# Mutating a minibinder against a TetR/AcrR family regulator

The target is the TetR/AcrR family transcriptional regulator C-terminal domain-containing protein from Nannocystis pusilla.

Target sequence: MSLFLAPAIVALYRNTSAEIDRFPELGALLFERGPAAMHAAMAEYLRRWHDLGALNLPDVHAAGVQFFLLCKGDLAVRSQFGVLPDPLEPAIVATVQRAVHVFLAAYGAAQPTATPEHQA

Starting binder sequence: MSPSTQKALPIALPIIARVVTKFLVEQLEIGEKLKEKIEEGDDDEDVVEEAVDELGVELSFFGKFLRKVDKKPES

Co-folded model of the target and the binder:
Amino acid sequence: MSLFLAPAIVALYRNTSAEIDRFPELGALLFERGPAAMHAAMAEYLRRWHDLGALNLPDVHAAGVQFFLLCKGDLAVRSQFGVLPDPLEPAIVATVQRAVHVFLAAYGAAQPTATPEHQA
Amino acid sequence: MSPSTQKALPIALPIIARVVTKFLVEQLEIGEKLKEKIEEGDDDEDVVEEAVDELGVELSFFGKFLRKVDKKPES
Repeated sequence: MSLFLAPAIVALYRNTSAEIDRFPELGALLFERGPAAMHAAMAEYLRRWHDLGALNLPDVHAAGVQFFLLCKGDLAVRSQFGVLPDPLEPAIVATVQRAVHVFLAAYGAAQPTATPEHQA
Repeated sequence: MSPSTQKALPIALPIIARVVTKFLVEQLEIGEKLKEKIEEGDDDEDVVEEAVDELGVELSFFGKFLRKVDKKPES
């Protein structure tokens, strides 16, 4: 069984607007119970690292959302159009590497100088 | 902050990213099932309940995963 079992979250991210437009209250409910809750969980995780000085996050919640978007890369759009790479595993590896690289470049406290604490 | 604490984040982020990225790709089939139920005109309340239940399972798993991905087991 996979580590992550949220099919409704996938549907929301696939931008299946015809289905959501047809059922607007469904869209709101699914957003609140899926992405919004997942973003809050990620924000709570990132806040710990921000408080420890490992990340510099002016807006912790926004950073969490951005992390999820980076992890999607272009695979989310490719999935929506049915053109995922084959084999898929190298594309996953590349997407993960880019996501982490970009996120840490933007928010990593290991920038050339100056944490507020002694730990550089 | 200790050196071992500083190292946990760069190790944990790729693991979290991989879980999120693979989840997106692996959930297409399940997402299509929900879409089919909506298009077949299944009772809106039943489709919503199923979707909400699936989201709850996923959130519970993700929350537990995040609490443990860069820490030792709690005693």

All structures and binding effects here are computed, not measured, and may be mistaken.

## Design 1: E58A+F62L

Q: In the starting binder, the current lead, E58 grazes target M38, and F62 rests against target F4, M38, A41 and F68. Is E58A+F62L predicted to bind more strongly?

A: No, more weakly, and the model cannot place it confidently. Leucine may fill the hydrophobic site less well than the ring, but E58A could also contribute.

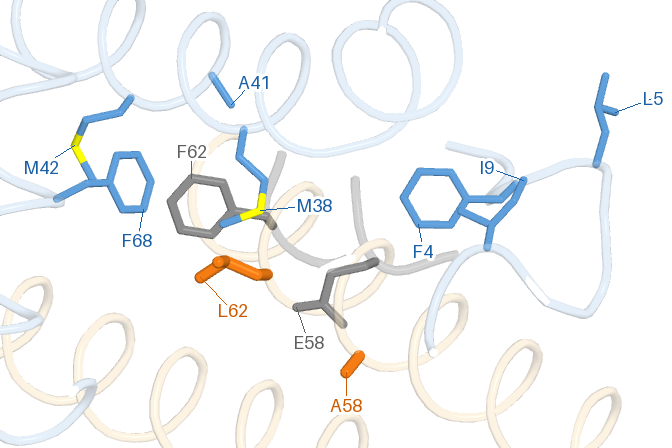
F62L and E58A near target F4, M38, A41 and F68, with old side chains gray, new ones orange and target residues blue. In every panel, a dashed line is a polar contact in that particular model; the description keeps to bonds found in a majority of the models.

## Design 2: E54V

Q: Binder E54 makes no lasting contact with the target. Which tag fits predicted binding for E54V: better, worse or tie?

A: Worse, with no reliable placement. The contacts do not explain this, though valine's poorer fit to a helix may matter.

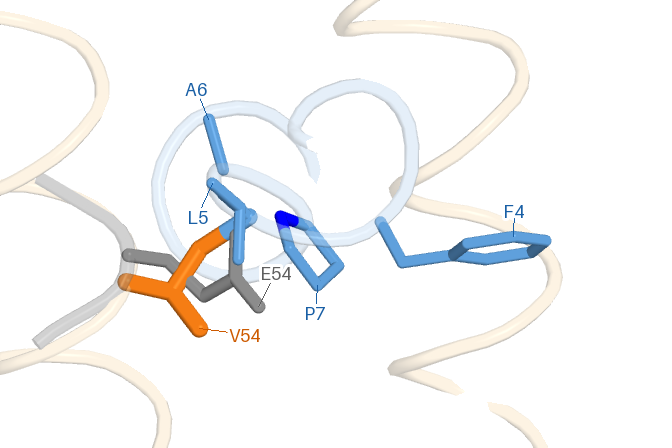
E54V near target F4, L5, A6 and P7.

## Design 3: Q27F+F61I+F62W

Q: Binder Q27 hydrogen-bonds to the backbone of target F4 and touches L5. Binder F61 has no steady partner, while F62 meets target F4, M38, A41 and F68. Is Q27F+F61I+F62W a predicted upgrade?

A: No, it is a large downgrade, and its position on the target is uncertain. Phenylalanine cannot make glutamine's hydrogen bond, and tryptophan may crowd the site at 62, but neither effect is isolated.

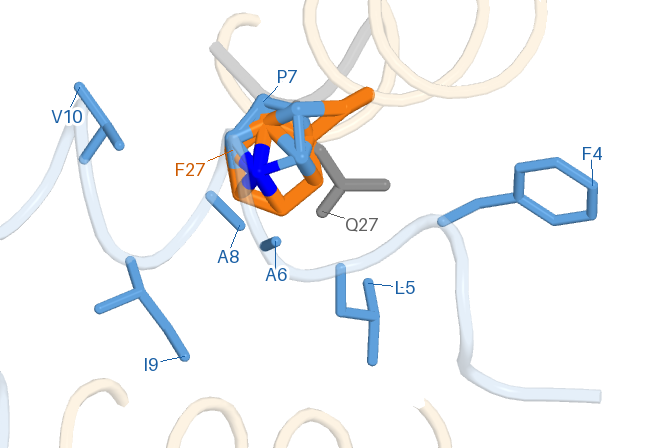
Q27F near target F4, L5 and A6.

## Design 4: E58Q+F61L

Q: Binder E58 only brushes target M38, and binder F61 has no regular contact. Is E58Q+F61L expected to bind more strongly than the current lead?

A: Yes, more strongly, and it becomes the current lead. Q58 still brushes target M38 and L61 gains no partner, so the contacts leave the gain unexplained. Removing a charge beside a hydrophobic patch might help.

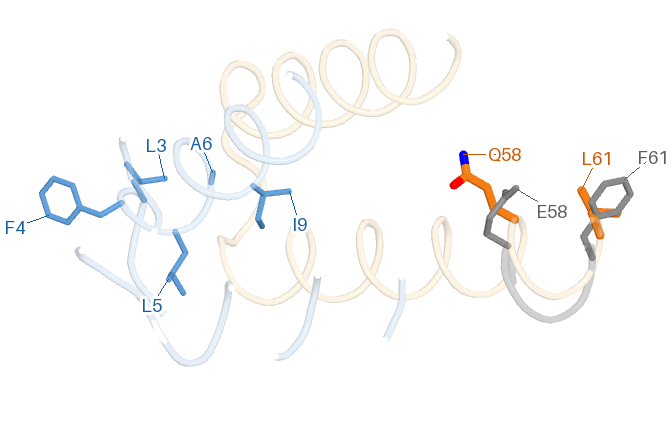
E58Q and F61L near target L3, F4, L5 and I9.

## Design 5: L34W+D44G+E45F

Q: Binder L34 lies against target Y13. Binder D44 touches target S2 and hydrogen-bonds to the backbone of L3, while binder E45 has no stable contact. Is the prediction for L34W+D44G+E45F better, worse or a tie?

A: Much worse, and no dependable binding arrangement emerges. A flexible glycine and bulky new rings could each disturb the binder's helices or their docking.

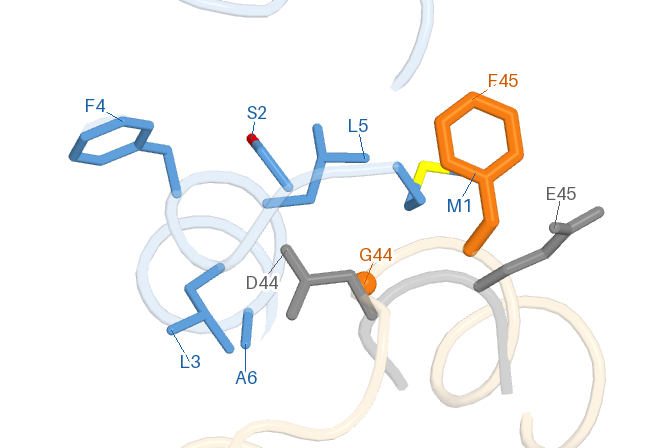
D44G and E45F, laid onto the earlier design's pose, near target S2, L3 and F4.

## Design 6: L24G+D44P+L55V

Q: Binder L24 touches target K72, binder D44 engages target S2 and L3, and binder L55 sits against target Y13, L30, R33 and G34. Does L24G+D44P+L55V upgrade predicted binding?

A: No, it is a downgrade, and the binder shifts on the target. G24 just reaches target A76 and S79, P44 has no steady partner, and V55 meets target I9 instead. Shrinking the leucines plausibly costs hydrophobic packing.

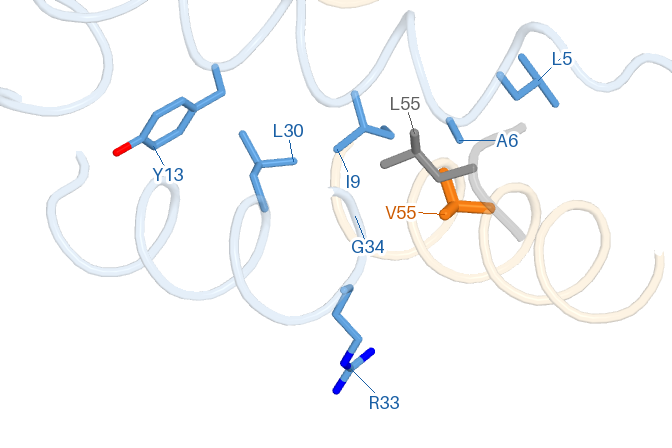
L55V near target I9, Y13, L30, R33 and G34.

## Design 7: V25W

Q: Binder V25 contacts target L88. Is V25W a stronger predicted binder than the current lead?

A: Yes, stronger, and it is carried forward. W25 makes no consistent contact in this model, so direct packing does not explain the gain. Elsewhere, binder D70 gains a salt bridge to target R48 and binder T21 loses its hydrogen bond to target C71, suggesting a small readjustment.

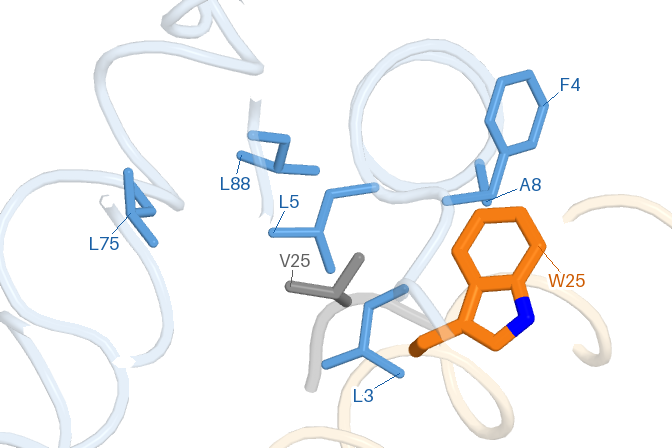
V25W near target F4, L75 and L88.

## Design 8: I38L+V52L+D70N

Q: Binder I38 has no steady contact, and binder V52 touches target L29 and R33. Binder D70 lies against target Y45 and W49 and pairs with R48. How should I38L+V52L+D70N be tagged for predicted binding: better, worse or tie?

A: Worse, by a wide margin. L38 reaches target V10, L52 only skims target L30, and N70 touches target Y45 and R48 without a salt bridge. Binder L55 also loses target L30 and R33. The lost charge and disturbed packing are both plausible causes.

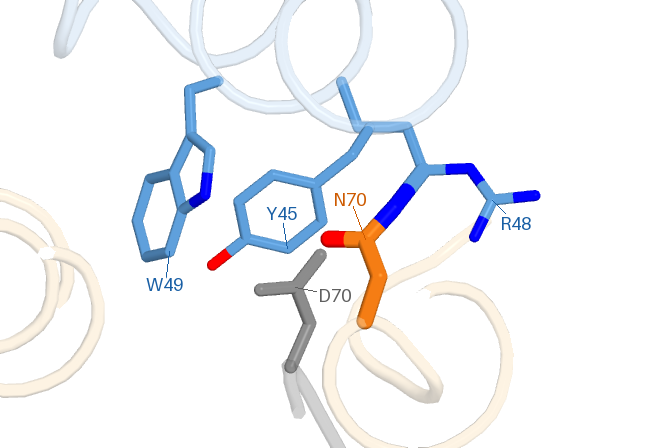
D70N near target Y45, R48 and W49, with the old binder laid onto the new pose.

## Design 9: L24I+D44P+G56D

Q: Binder L24 touches target K72, while binder D44 and G56 have no lasting contacts in the current lead. Is L24I+D44P+G56D an upgrade in modelled binding?

A: Yes, it is an upgrade and becomes the current lead. I24 contacts target F68 as well as K72, P44 brushes target I20 and L26, and D56 forms a salt bridge with target R33. Added packing and charge pairing probably help, though no mutation can take sole credit. D44P also appears in the weaker design 6, so it does not guarantee a gain.

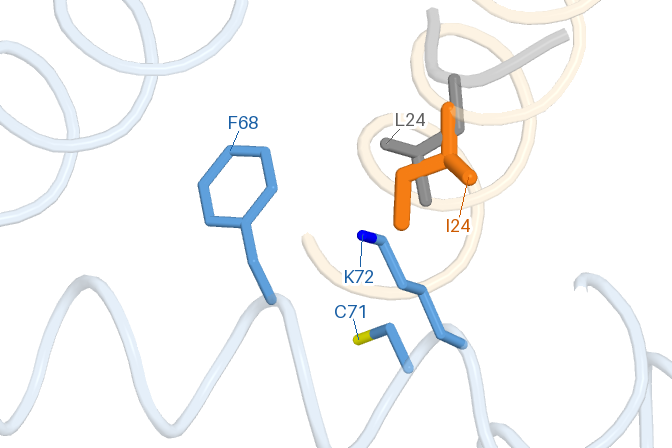
L24I near target F68, C71 and K72.

## Design 10: I16V+Q27W+G31Q

Q: Binder I16 sits against target M42, Y45 and F67. Binder Q27 grazes target G34, P35 and M38, and binder G31 grazes target N15. Is I16V+Q27W+G31Q predicted to bind more strongly?

A: No, about equally, so the current lead stays. V16 loses target F67, W27 rests on target L30 and P35, and Q31 hydrogen-bonds to target N15. Gains and losses may cancel.

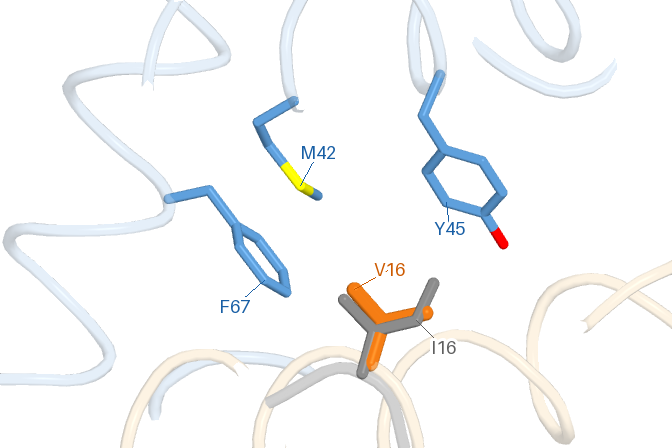
I16V near target M42, Y45 and F67.

## Design 11: V52L+D70N

Q: Binder V52 touches target L29 and R33. Binder D70 now both contacts and hydrogen-bonds to target Y45 and W49. Does the prediction tag V52L+D70N as better, worse or tie?

A: Far worse. L52 adds target L30, while N70 touches target Y45 and R48 and hydrogen-bonds to R48 instead. Binder I38 loses target E19 and I20. As in design 8, this pair accompanies a large drop, so I38L is not needed for one. Asparagine may replace aspartate poorly as a hydrogen-bond acceptor, or leucine may nudge the helix aside.

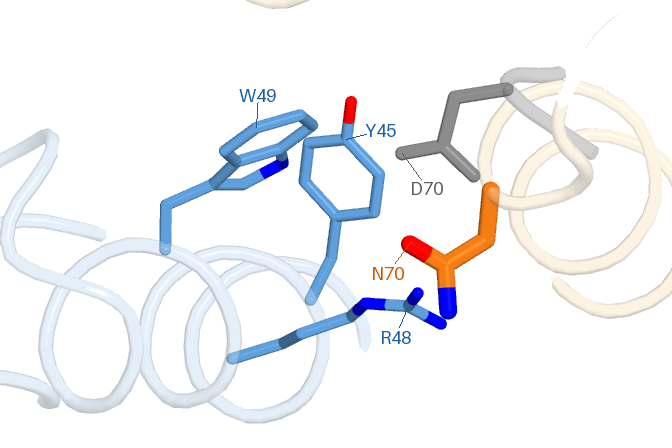
D70N near target Y45, R48 and W49.

## Design 12: I38V

Q: Binder I38 contacts target E19 and I20. Is I38V a predicted upgrade over the current lead?

A: No, it is a sideways move and is not kept. V38 retains target E19 but loses I20, suggesting that this contact at the edge of the interface contributes little.

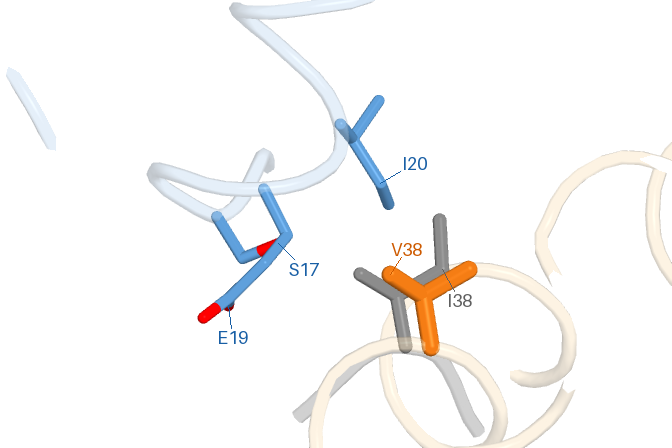
I38V near target S17, E19 and I20.

## Design 13: I24V+Q58I+D70F

Q: Binder I24 meets target F68 and K72, binder Q58 skims target M38, and binder D70 hydrogen-bonds to target Y45 and W49. Is I24V+Q58I+D70F expected to be a stronger binder?

A: No, a weaker one. V24 and I58 keep the same partners. F70 spreads across target Y45, R48, W49 and L52 but cannot make aspartate's hydrogen bonds. Together with the D70N designs, this hints that aspartate suits the site, although position 70 never changes alone.

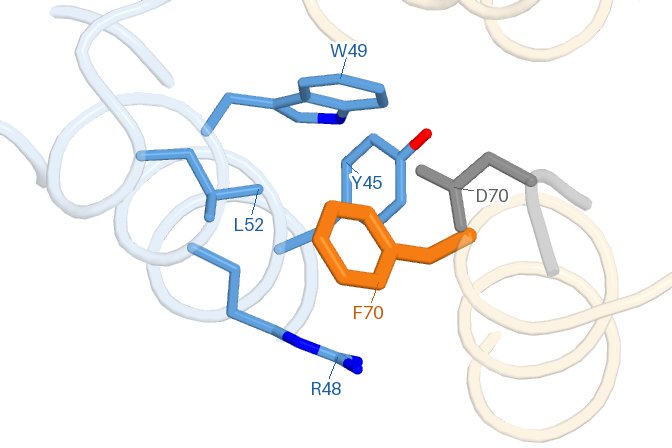
D70F near target Y45, R48, W49 and L52.

## Design 14: L66M

Q: Binder L66 nestles against target A41, M42 and Y45. Is predicted binding for L66M better, worse or a tie?

A: Much worse. M66 keeps target M42 and Y45 but loses A41. Nearby, binder V69 loses target Y45, and binder D70 loses its hydrogen bonds to target Y45 and W49. Leucine's branched shape probably seats this end of the helix, and the loop after it, better than flexible methionine does.

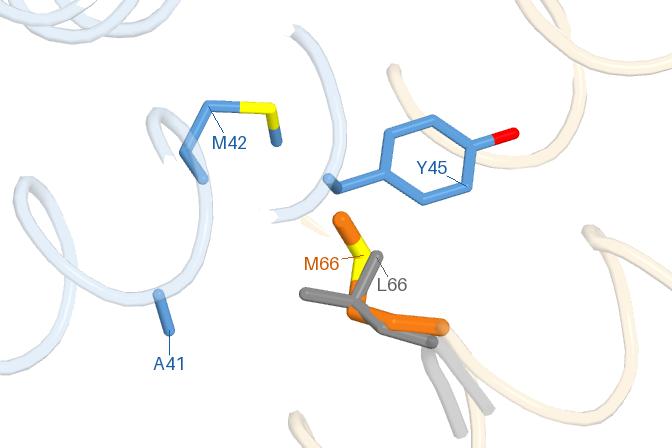
L66M near target A41, M42 and Y45.

## Design 15: S4K

Q: Binder S4 has no regular contact with the target. Does S4K upgrade computed binding?

A: No, it leaves binding about level in the model, and the current lead stands. K4 also finds no partner, so the added charge probably just faces solvent.

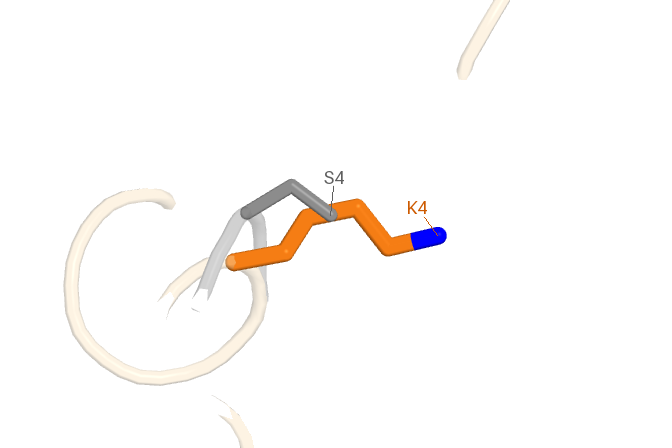
S4K, with no target residue close enough to be drawn.

## Design 16: L28E+K35S+L59W

Q: Binder L28 brushes target N15, binder K35 touches target S17, and binder L59 lies on target A37 and M38. Is L28E+K35S+L59W predicted to bind more strongly?

A: No, far more weakly. E28 skims target S79, S35 has no steady partner, and W59 still meets target A37 and M38. Binder V20 loses target F67, and binder I24 loses target F68. The bulky tryptophan may wedge the surfaces apart, though the other mutations could share the blame.

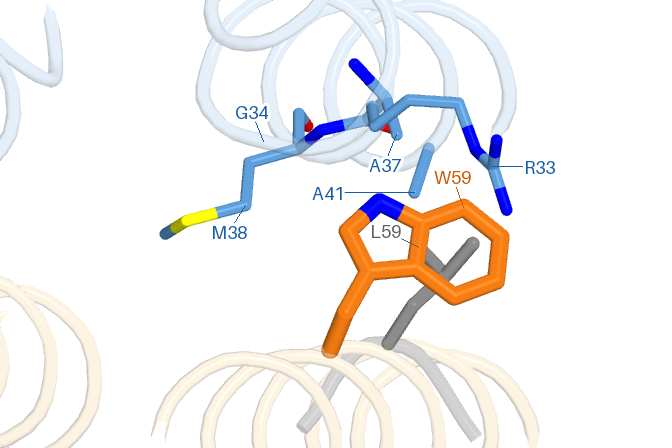
L59W near target R33, A37, M38 and A41.

## Design 17: P14N

Q: Binder P14 rests on target V100. Which tag does the prediction give P14N: better, worse or tie?

A: Worse. N14 still touches target V100, and binder L9 and P10 gain target L104. However, binder A8, I16 and L66 lose target W49, F67 and M42, respectively. Proline may shape the first helix to fit the target, and its nonpolar ring suits a valine neighbor.

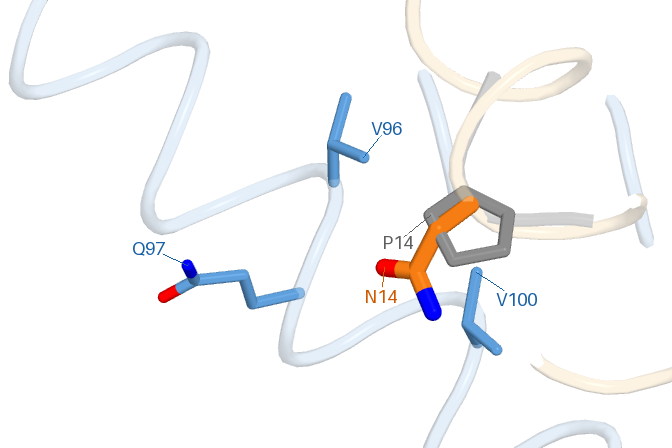
P14N near target V96, Q97 and V100.

## Design 18: P14A+R18A+L59A

Q: Binder P14 contacts target V100. Binder R18 forms a salt bridge with target E89 and touches V96, while binder L59 covers target A37 and M38. Is P14A+R18A+L59A a predicted upgrade?

A: No, it is a downgrade. The alanines make only glancing contacts, and the salt bridge disappears. Lost packing, charge pairing or helix shape could each matter. As with P14N, binder A8 loses target W49, consistent with a structural role for the proline.

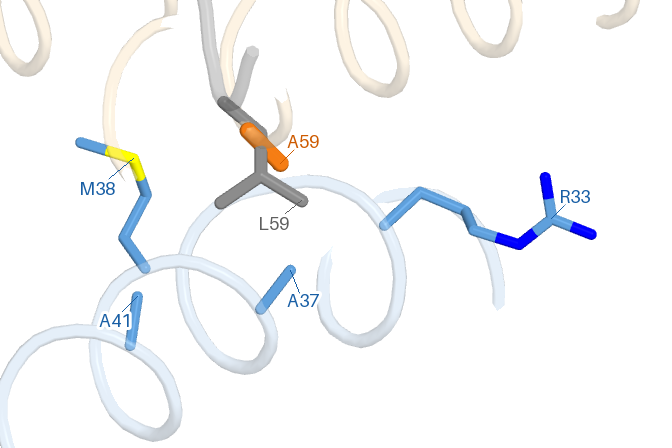
L59A near target R33, A37, M38 and A41.

## Design 19: A8K+L28I

Q: Binder A8 touches target W49, and binder L28 grazes target N15. Is A8K+L28I expected to bind more strongly than the current lead?

A: No, about the same, so it is not kept. K8 still meets target W49, I28 reaches target A76, and binder I38 loses target I20. These positions seem to have room for variation.

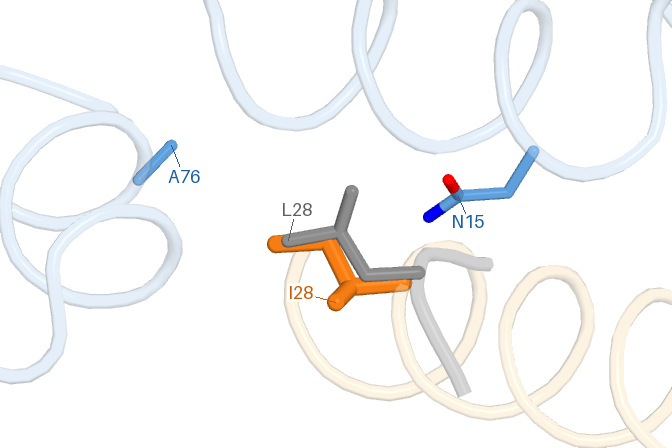
L28I near target N15 and A76.

## The final design

Design 9 is the best overall and is predicted to bind far better than the start, with a confidently modelled interface. It carries L24I+V25W+D44P+G56D+E58Q+F61L. In this complex, binder W25 does have partners: target L75, S79 and L84.

Final binder sequence: MSPSTQKALPIALPIIARVVTKFIWEQLEIGEKLKEKIEEGDDPEDVVEEAVDELDVQLSLFGKFLRKVDKKPES

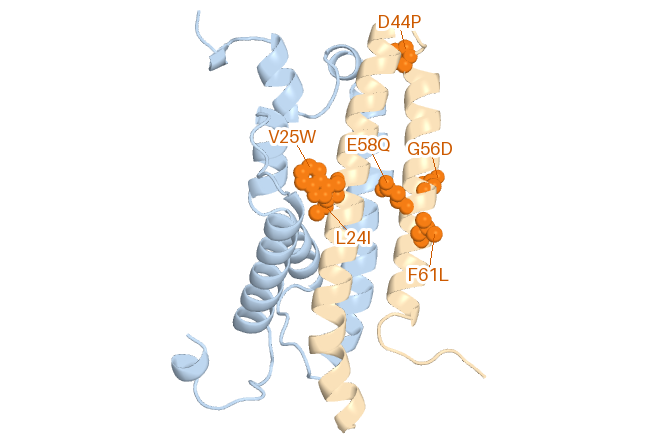
The whole final complex, with the target pale blue, the binder pale orange and side chains that differ from the start as orange spheres.

## What this target wants

The predictions favor two helices presenting well-fitted hydrophobic side chains. On the binder's first helix, L9, L13, I16, A17, V20 and I24 cover a surface that includes target W49, F67, F68 and V100. Proline is preferred at binder position 14, and tryptophan beats valine at 25.

On the second helix, binder V52, L55, L59, F62 and L66 follow the target from L29 to Y45. The evidence for shape is clearest at 66, where even methionine is predicted to cost a great deal. Support for the others comes from combined mutations, which argue against making them larger or smaller.

The favored design also has polar partners around this core: binder R18 for target E89, binder D56 for target R33, and binder D70 for target Y45 and W49. Binder positions 4, 8, 28 and 38 tolerate some change without predicted gain. The predictions advise against E54V, the V52L+D70N pair, and trading fitted packing or hydrogen bonds for mere bulk.